Biochemist: The target is a bacterial polymerase beta nucleotidyltransferase domain-containing protein: MVTEIYINRIKEILQKHLTNNEKVFIFGSSVDGEKFGDVDLAVVSEQSVDERIMRQIREDLEESTLPYKFDLVDINQTNDPFRTRVLNGPKLWII

The starting nanobody, numbered sequentially along its chain, is: QVQLVESGGGLVQPGGSLRLSCAASGFTFSDYSMNWVRQPPGKGLEWVSAISESGSYPYYADSVEGRFTIIRDNDKKMVYLQMTSLKTEDTAVYYCARVEGLFFGSNGSRIDPEGQGTQVTVSS

Computed backbone of the complex, before any changes:
């Protein structure tokens, strides 16, 4: 279960590293079945995000007090079947 | 004791607009995300839209994104669905529903409607 308080904390972590040019959404189906579980995040931008920035975000999410396991992907670094499935599926834009 | 009362449905032509309302009572409204689900004729429930507890995070099924807008008013304990560019496939009974936390799935059968719903018919 993902609540607005936790979304706001995720957003705060992301905004420490991202610029105004990136968008981020939550995707996947895990949140409707469990109280705490996996949170899948996708970054969307015109160009791939620097991998050092992506690593820093993953570290901050892992070191947070948030009760989730995070999977962070850059849409530009994904294959076409995955990208098509994720972009055409349910998603919650947070940035 | 928990009540969700849907209203605002009707008959419209394709391309038309409607605004649905949902009046809530009998629970702490601001503790719940609010959702719209719909049941097309002869089909199961489809999830349409949701909005987070304070109203900060609306989100939509792909089939309605860009055409529908969900908003809530926690002072009045109301949820609204503003529908534009209506299509014949939008024809359904629409229900609002409360969920603890955000519902983030494609399967509307995981949400149980609590009200009688409001009929939307889009027909030329």
């Amino acid at each position: 279960m993902v609540t607005e308080i936790y979304i706001n904390r995720i957003k705060e972590i992301l905004q420490k590293h991202l610029t105004n040019n990136e968008k981020v959404f939550i995707f996947g189906s895990s949140v409707d079945g469990e109280k705490f579980g996996d949170v899948d995040l996708a970054v969307v931008s015109e160009q791939s995000v620097d991998e050092r920035i992506m690593r820093q975000i993953r570290e901050d999410l892992e070191e947070s007090t948030l009760p989730y396991k995070f999977d962070l992907v850059d849409i530009n670094q994904t294959n076409d079947p995955f990208r098509t499935r994720v972009l055409n599926g349910p998603k919650l834009w947070i940035i | 004791q928990v009540q969700l009362v849907e209203s605002g449905g009707g008959l419209v032509q394709p391309g038309g607009s409607l605004r649905l309302s949902c009046a809530a009572s009998g629970f702490t409204f601001s503790d719940y995300s609010m959702n719209w689900v719909r049941q097309p004729p002869g089909k199961g429930l489809e999830w349409v839209s949701a909005i987070s507890e304070s109203g900060s995070y609306p989100y939509y099924a792909d089939s309605v994104e860009g055409r529908f807008t969900i908003i809530r008013d926690n002072d009045k304990k109301m949820v609204y669905l503003q529908m534009t560019s209506l299509k014949t496939e939008d024809t359904a009974v629409y229900y609002c529903a409360r969920v603890e936390g955000l519902f983030f799935g494609s399967n509307g059968s995981r949400i149980d409607p609590e009200g009688q719903g409001t009929q939307v018919t889009v027909s030329s």

Structural biologist: All the structures and binding outcomes we discuss are computed predictions, with no assay behind them.

Biochemist: Would Val99Leu make the nanobody better?

Structural biologist: Probably, yes. Val99 has no lasting contact with the target, whereas leucine, one carbon longer, reaches the target's Met1, a suitably hydrophobic partner. The binder's Trp47 also settles against target Pro90. This candidate becomes the reference, the best design so far, on which further mutations are made.

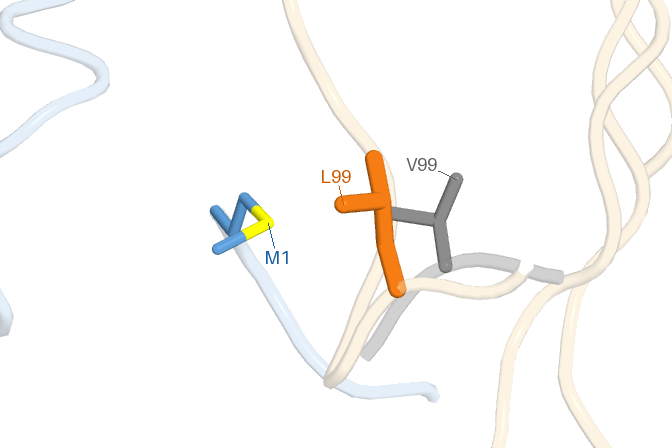
Val99Leu beside target Met1, with the old side chain gray, the new one orange and the target blue. Only one of the repeated predictions is pictured each time, with dashes for its possible hydrogen bonds; a bond that most other predictions lack is treated as absent in the text.

Biochemist: Would Tyr59Val likely compromise the binder's hold?

Structural biologist: Yes, the predicted hold weakens, so tyrosine stays. Its ring lies against the target's Lys91 and Leu92, which valine only grazes. A short, branched side chain presumably cannot cover that surface.

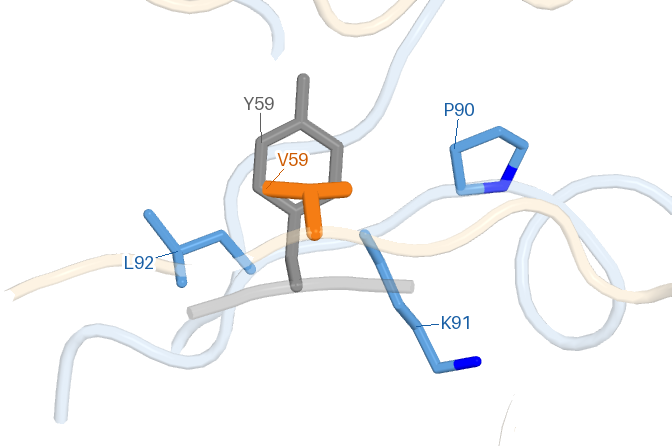
Tyr59Val with target Pro90, Lys91 and Leu92.

Biochemist: Is the interaction likely to be reinforced by Gly101Phe/Gly105Lys?

Structural biologist: No, it is likely to be badly undermined. In the reference, Gly101 skims target Met1, Val2 and Thr3, and Gly105 skims Asp32. The candidate cannot be placed reliably on the target. This binder loop may need glycine's small size or backbone freedom, but I cannot blame either mutation alone.

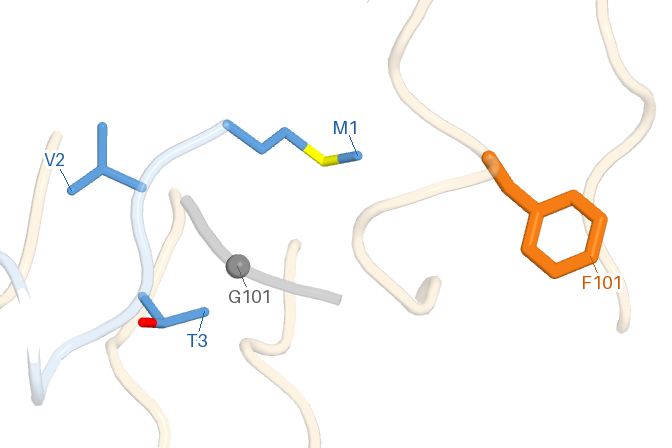
Gly101Phe overlaid on the reference pose, near target Met1, Val2 and Thr3.

Biochemist: Is Glu53Tyr enhancing, neutral or detrimental for affinity?

Structural biologist: Strongly detrimental, by prediction. Glu53 rests against target Thr3 and hydrogen-bonds with Glu4, despite their like charges. Tyrosine would remove that repulsion, yet no dependable binding arrangement emerges. Perhaps the bulky ring cannot reproduce glutamate's fit against the target backbone.

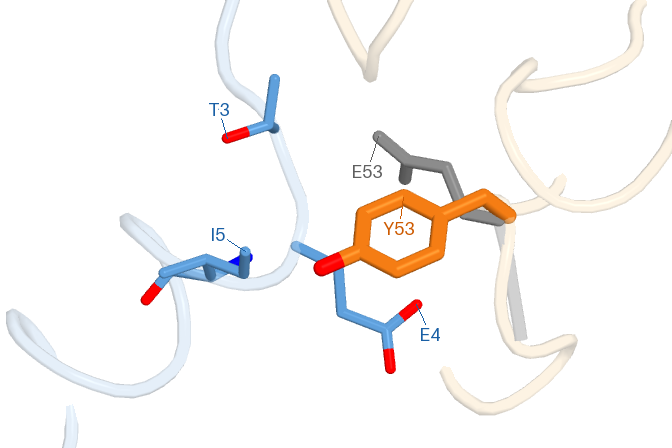
Glu53Tyr overlaid on the reference pose, near target Thr3, Glu4 and Ile5.

Biochemist: Would you keep Phe103Tyr or drop it?

Structural biologist: Keep it as the new reference; predicted binding improves. Phenylalanine only brushes target Met1, while tyrosine sits against it. Aromatic rings pair well with methionine, and this closer fit seems to outweigh the contacts lost between binder Trp47 and target Pro90, and between binder Asp62 and target Asn88.

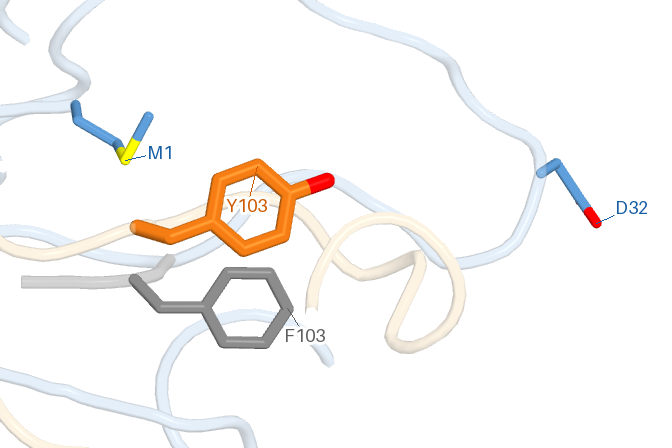
Phe103Tyr with target Met1 and Asp32.

Biochemist: Would Tyr57Asn/Ser106Trp make the binder better?

Structural biologist: Probably not; it looks far worse, with no trustworthy model of the complex. Tyr57 covers the target's Glu4, Ile7, Leu92 and Ile94 and hydrogen-bonds to Asn8, while Ser106 hardly meets target Ser29, Ser30 and Val31. Asparagine may sacrifice that broad coverage, or tryptophan may crowd the target loop, or both.

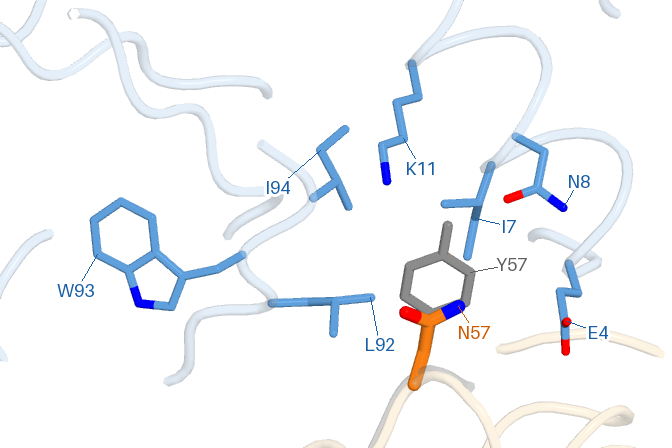
Tyr57Asn overlaid on the reference pose, with target residues including Glu4, Ile7, Asn8, Leu92 and Ile94.

Biochemist: Would Ser52Tyr likely compromise the hold?

Structural biologist: Yes, probably severely. Ser52 nestles against target Glu4 and hydrogen-bonds to it, a good job for a small hydroxyl beside a carboxylate. With tyrosine, the binder's placement becomes uncertain. I suspect the ring takes too much room and carries its hydroxyl too far out.

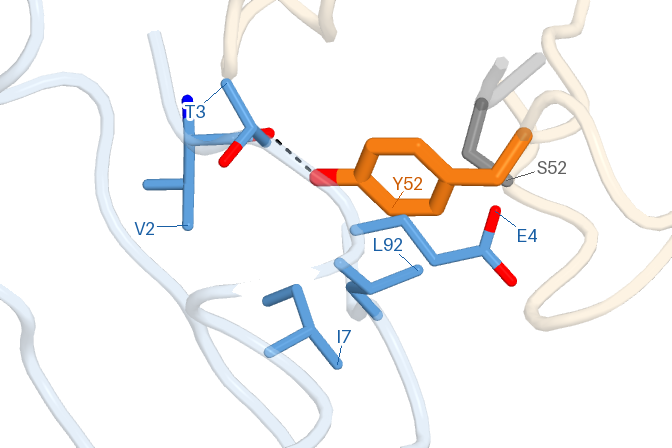
Ser52Tyr with target Glu4 and nearby Val2, Thr3, Ile7 and Leu92.

Biochemist: Is Pro58Met/Phe104Met likely to reinforce the interaction?

Structural biologist: No, it is predicted to undermine it greatly. Position 58 only grazes target Leu92 either way. Phe104 lies against target Val2, Ile26 and Leu92, and methionine there trades Val2 for Lys91. The binder's Leu102 gains contact with Leu92, but its Glu53, Tyr57 and Tyr59 lose their packing against target Thr3, Leu92 and Pro90, respectively. The hydrophobic patch may prefer a rigid ring, though losing proline could also unsettle the tyrosines flanking it.

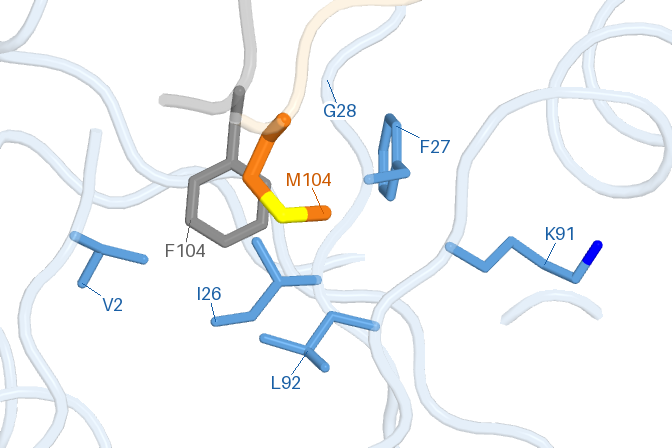
Phe104Met with target residues including Val2, Ile26, Lys91 and Leu92.

Biochemist: How would you classify the effect of Tyr59Trp on affinity?

Structural biologist: As highly detrimental in the predictions. In the current reference, Tyr59 spans target Pro90, Lys91 and Leu92; tryptophan merely brushes Lys91. The binder's Glu53 also loses its contact with Thr3 and its hydrogen bond to the Glu4 backbone. With both smaller and larger replacements faring worse, shape seems to matter here.

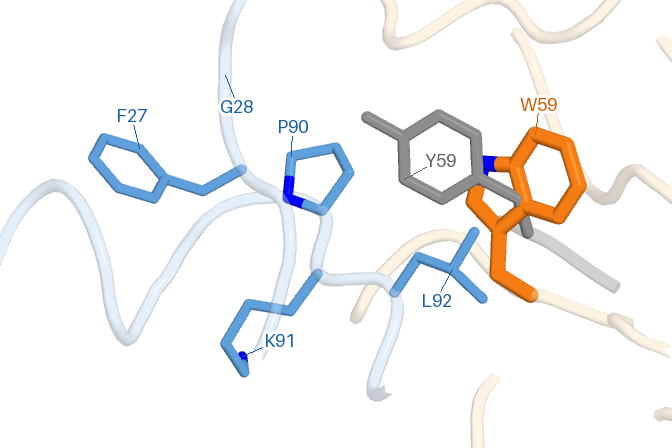
Tyr59Trp with target Phe27, Gly28, Pro90, Lys91 and Leu92.

Biochemist: Keep or drop Ser52Gly/Gly101Pro?

Structural biologist: Drop it; predicted binding suffers badly, and no convincing complex forms. Glycine removes the Ser52 hydroxyl beside target Glu4, while proline would constrain the binder's backbone where it passes target Met1, Val2 and Thr3. Either could be responsible.

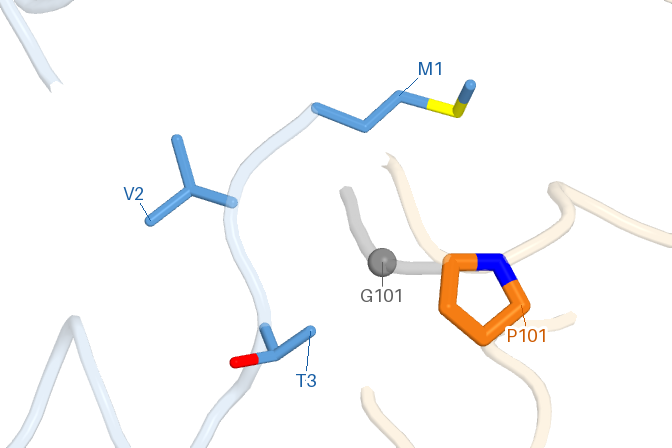
Gly101Pro overlaid on the reference pose, near target Met1, Val2 and Thr3.

Biochemist: Would Ser54His/Leu102Ile give a better binder?

Structural biologist: Probably, yes, and both mutations enter the reference. Histidine gives up serine's side-chain hydrogen bond to target Glu4 but retains the backbone one. The backbones of binder Gly55 and Ser56 now bond to Glu4 as well, while that of Glu53 lets go. Ile102 preserves the backbone pairing with target Val2 and adds hydrophobic contact with Leu92, and binder Trp47 returns to Pro90. The gain could come from a better cradle for the carboxylate, the extra packing, or both.

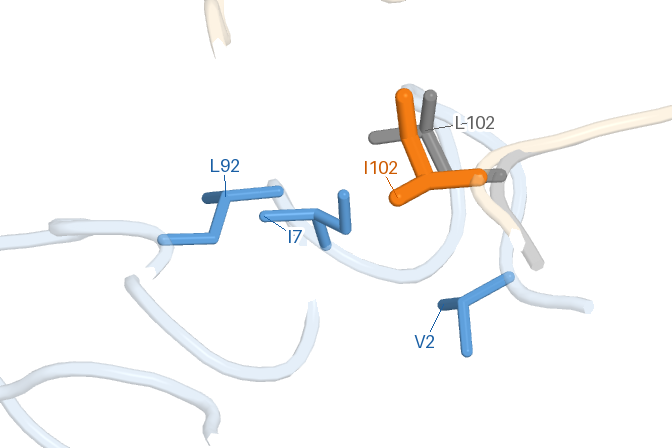
Leu102Ile with target Val2, Ile7 and Leu92.

Biochemist: Would Leu99Phe/Phe104Arg likely compromise the hold on the target?

Structural biologist: Yes, likely by a wide margin. Leu99 meets target Met1, while Phe104 covers Val2, Ile26 and Leu92 and now pairs its backbone with that of target Ser29. The candidate has no reliable bound position. Arginine's charge seems ill suited to that nonpolar patch, although the larger ring at 99 may contribute.

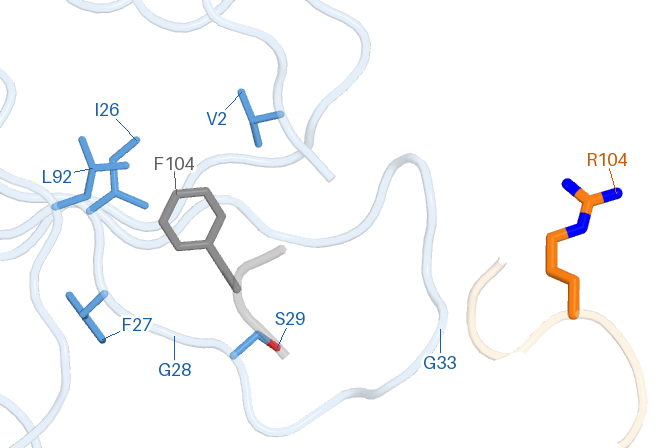
Phe104Arg overlaid on the reference pose, with target residues including Val2, Ile26, Ser29 and Leu92.

Biochemist: Is the interaction likely to be reinforced by Gly55Lys/Leu99Met?

Structural biologist: No, likely much weakened. Gly55 offers its backbone to target Glu4 and Leu99 leans on Met1, but the candidate's model is too uncertain to show new contacts. The turn around Glu4 may need glycine's flexibility, though I cannot separate that from the methionine's effect.

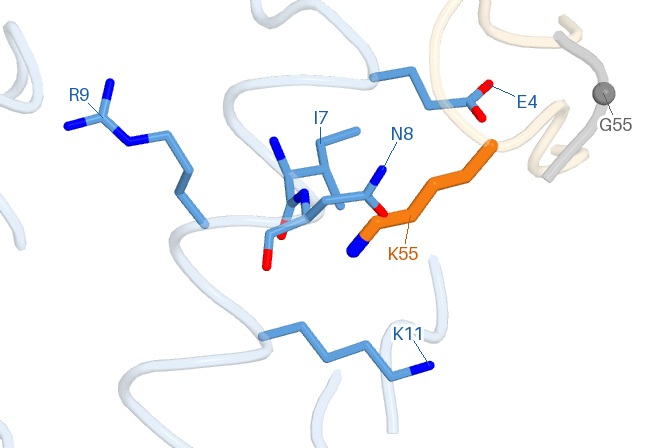
Gly55Lys overlaid on the reference pose, near target Glu4, Ile7, Asn8, Arg9 and Lys11.

Biochemist: And Gly105Ser: enhancing, neutral or detrimental?

Structural biologist: Very detrimental to computed affinity. Gly105 only skirts target Ser29, and serine finds no stable partner. Meanwhile, the neighboring Phe104 loses its backbone hydrogen bond to Ser29. Glycine probably permits the loop shape behind that bond, so a residue can matter while making little contact itself.

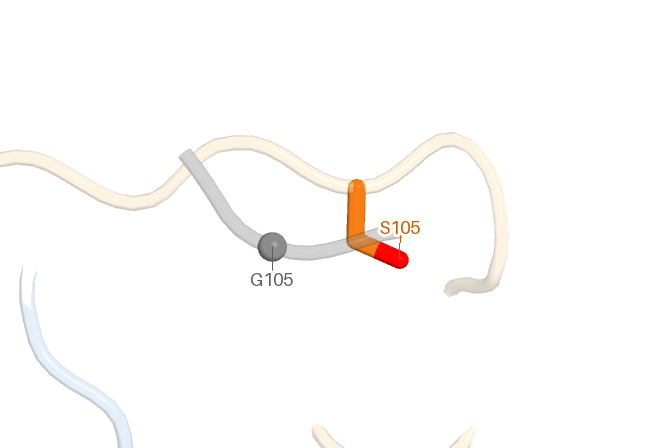
Gly105Ser, with the reference binder overlaid on the new pose and no target residue near enough to draw.

Biochemist: Would you keep the Ser56Ala/Ile102Thr candidate?

Structural biologist: I would drop it; expected binding falls sharply, and its placement is unresolved. Ser56 grips target Glu4 through both backbone and side chain, and alanine lacks the hydroxyl. Ile102 pairs with target Val2 and touches Leu92, where threonine would be smaller and more polar. Both losses are plausible causes.

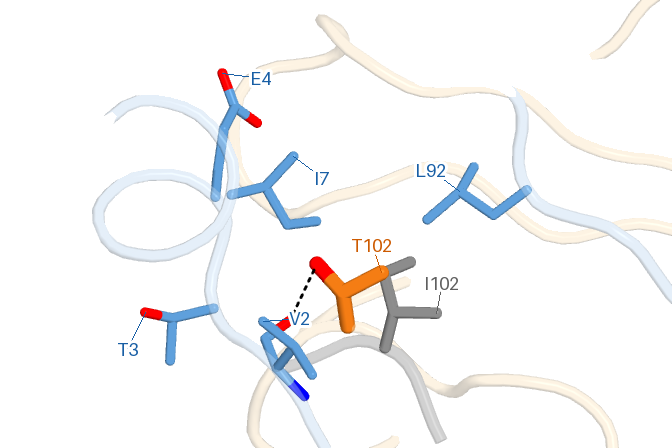
Ile102Thr with target Val2, Thr3, Glu4, Ile7 and Leu92.

Biochemist: Would Tyr59Phe make the binder better?

Structural biologist: Probably not; it looks much worse. Phenylalanine still covers target Pro90, Lys91 and Leu92, yet binder Ile102 loses Leu92 and Phe104 loses its backbone bond to target Ser29. The local contacts do not explain why removing the hydroxyl costs so much.

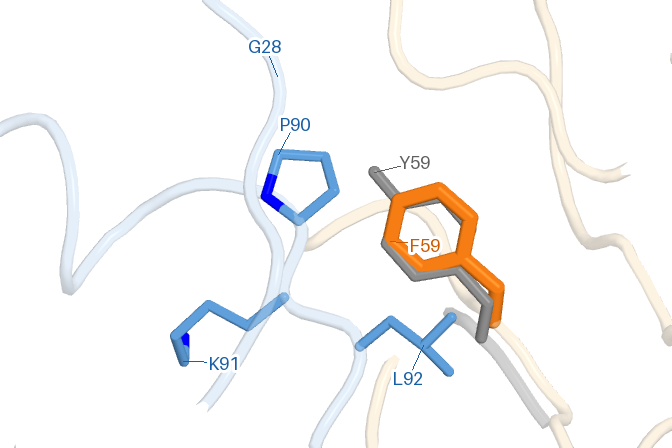
Tyr59Phe with target Gly28, Pro90, Lys91 and Leu92.

Biochemist: Which design comes out best overall?

Structural biologist: The one carrying Ser54His/Val99Leu/Leu102Ile/Phe103Tyr. It is predicted to bind far better than the starting nanobody, with a confidently modelled interface. Its sequence is: QVQLVESGGGLVQPGGSLRLSCAASGFTFSDYSMNWVRQPPGKGLEWVSAISEHGSYPYYADSVEGRFTIIRDNDKKMVYLQMTSLKTEDTAVYYCARLEGIYFGSNGSRIDPEGQGTQVTVSS

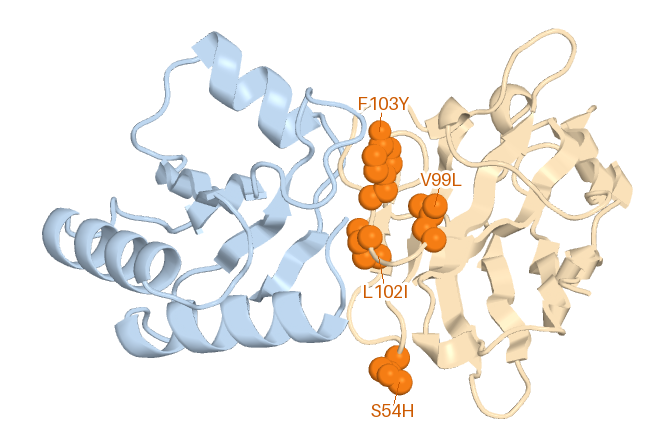
The final complex, with the target pale blue, the binder pale orange and the mutated side chains as orange spheres.

Biochemist: So what does this target want from a binder?

Structural biologist: The predictions favor a hydrogen-bonding cradle around target Glu4, built from small hydroxyl side chains at binder positions 52 and 56 and the backbone of 54 through 56. Histidine is accommodated at 54, and glutamate is preferred to tyrosine at 53 despite its charge.

They also favor well-fitted hydrophobic coverage. The binder's Tyr57 lies across target Ile7, Leu92 and Ile94 while bonding to Asn8, and its Tyr59 follows target Pro90 through Leu92. Binder Leu99 and Tyr103 meet target Met1. Binder Ile102 and Phe104 together cover the target's Val2, Ile26 and Leu92, with backbone bonds to Val2 and Ser29.

They argue against tyrosine at 52, against valine, tryptophan or even phenylalanine at 59, and against adding even serine's small side chain to Gly105. More tentatively, since those mutations come only in pairs, they favor keeping glycine at 55 and 101 and avoiding polar or charged side chains at 102 and 104.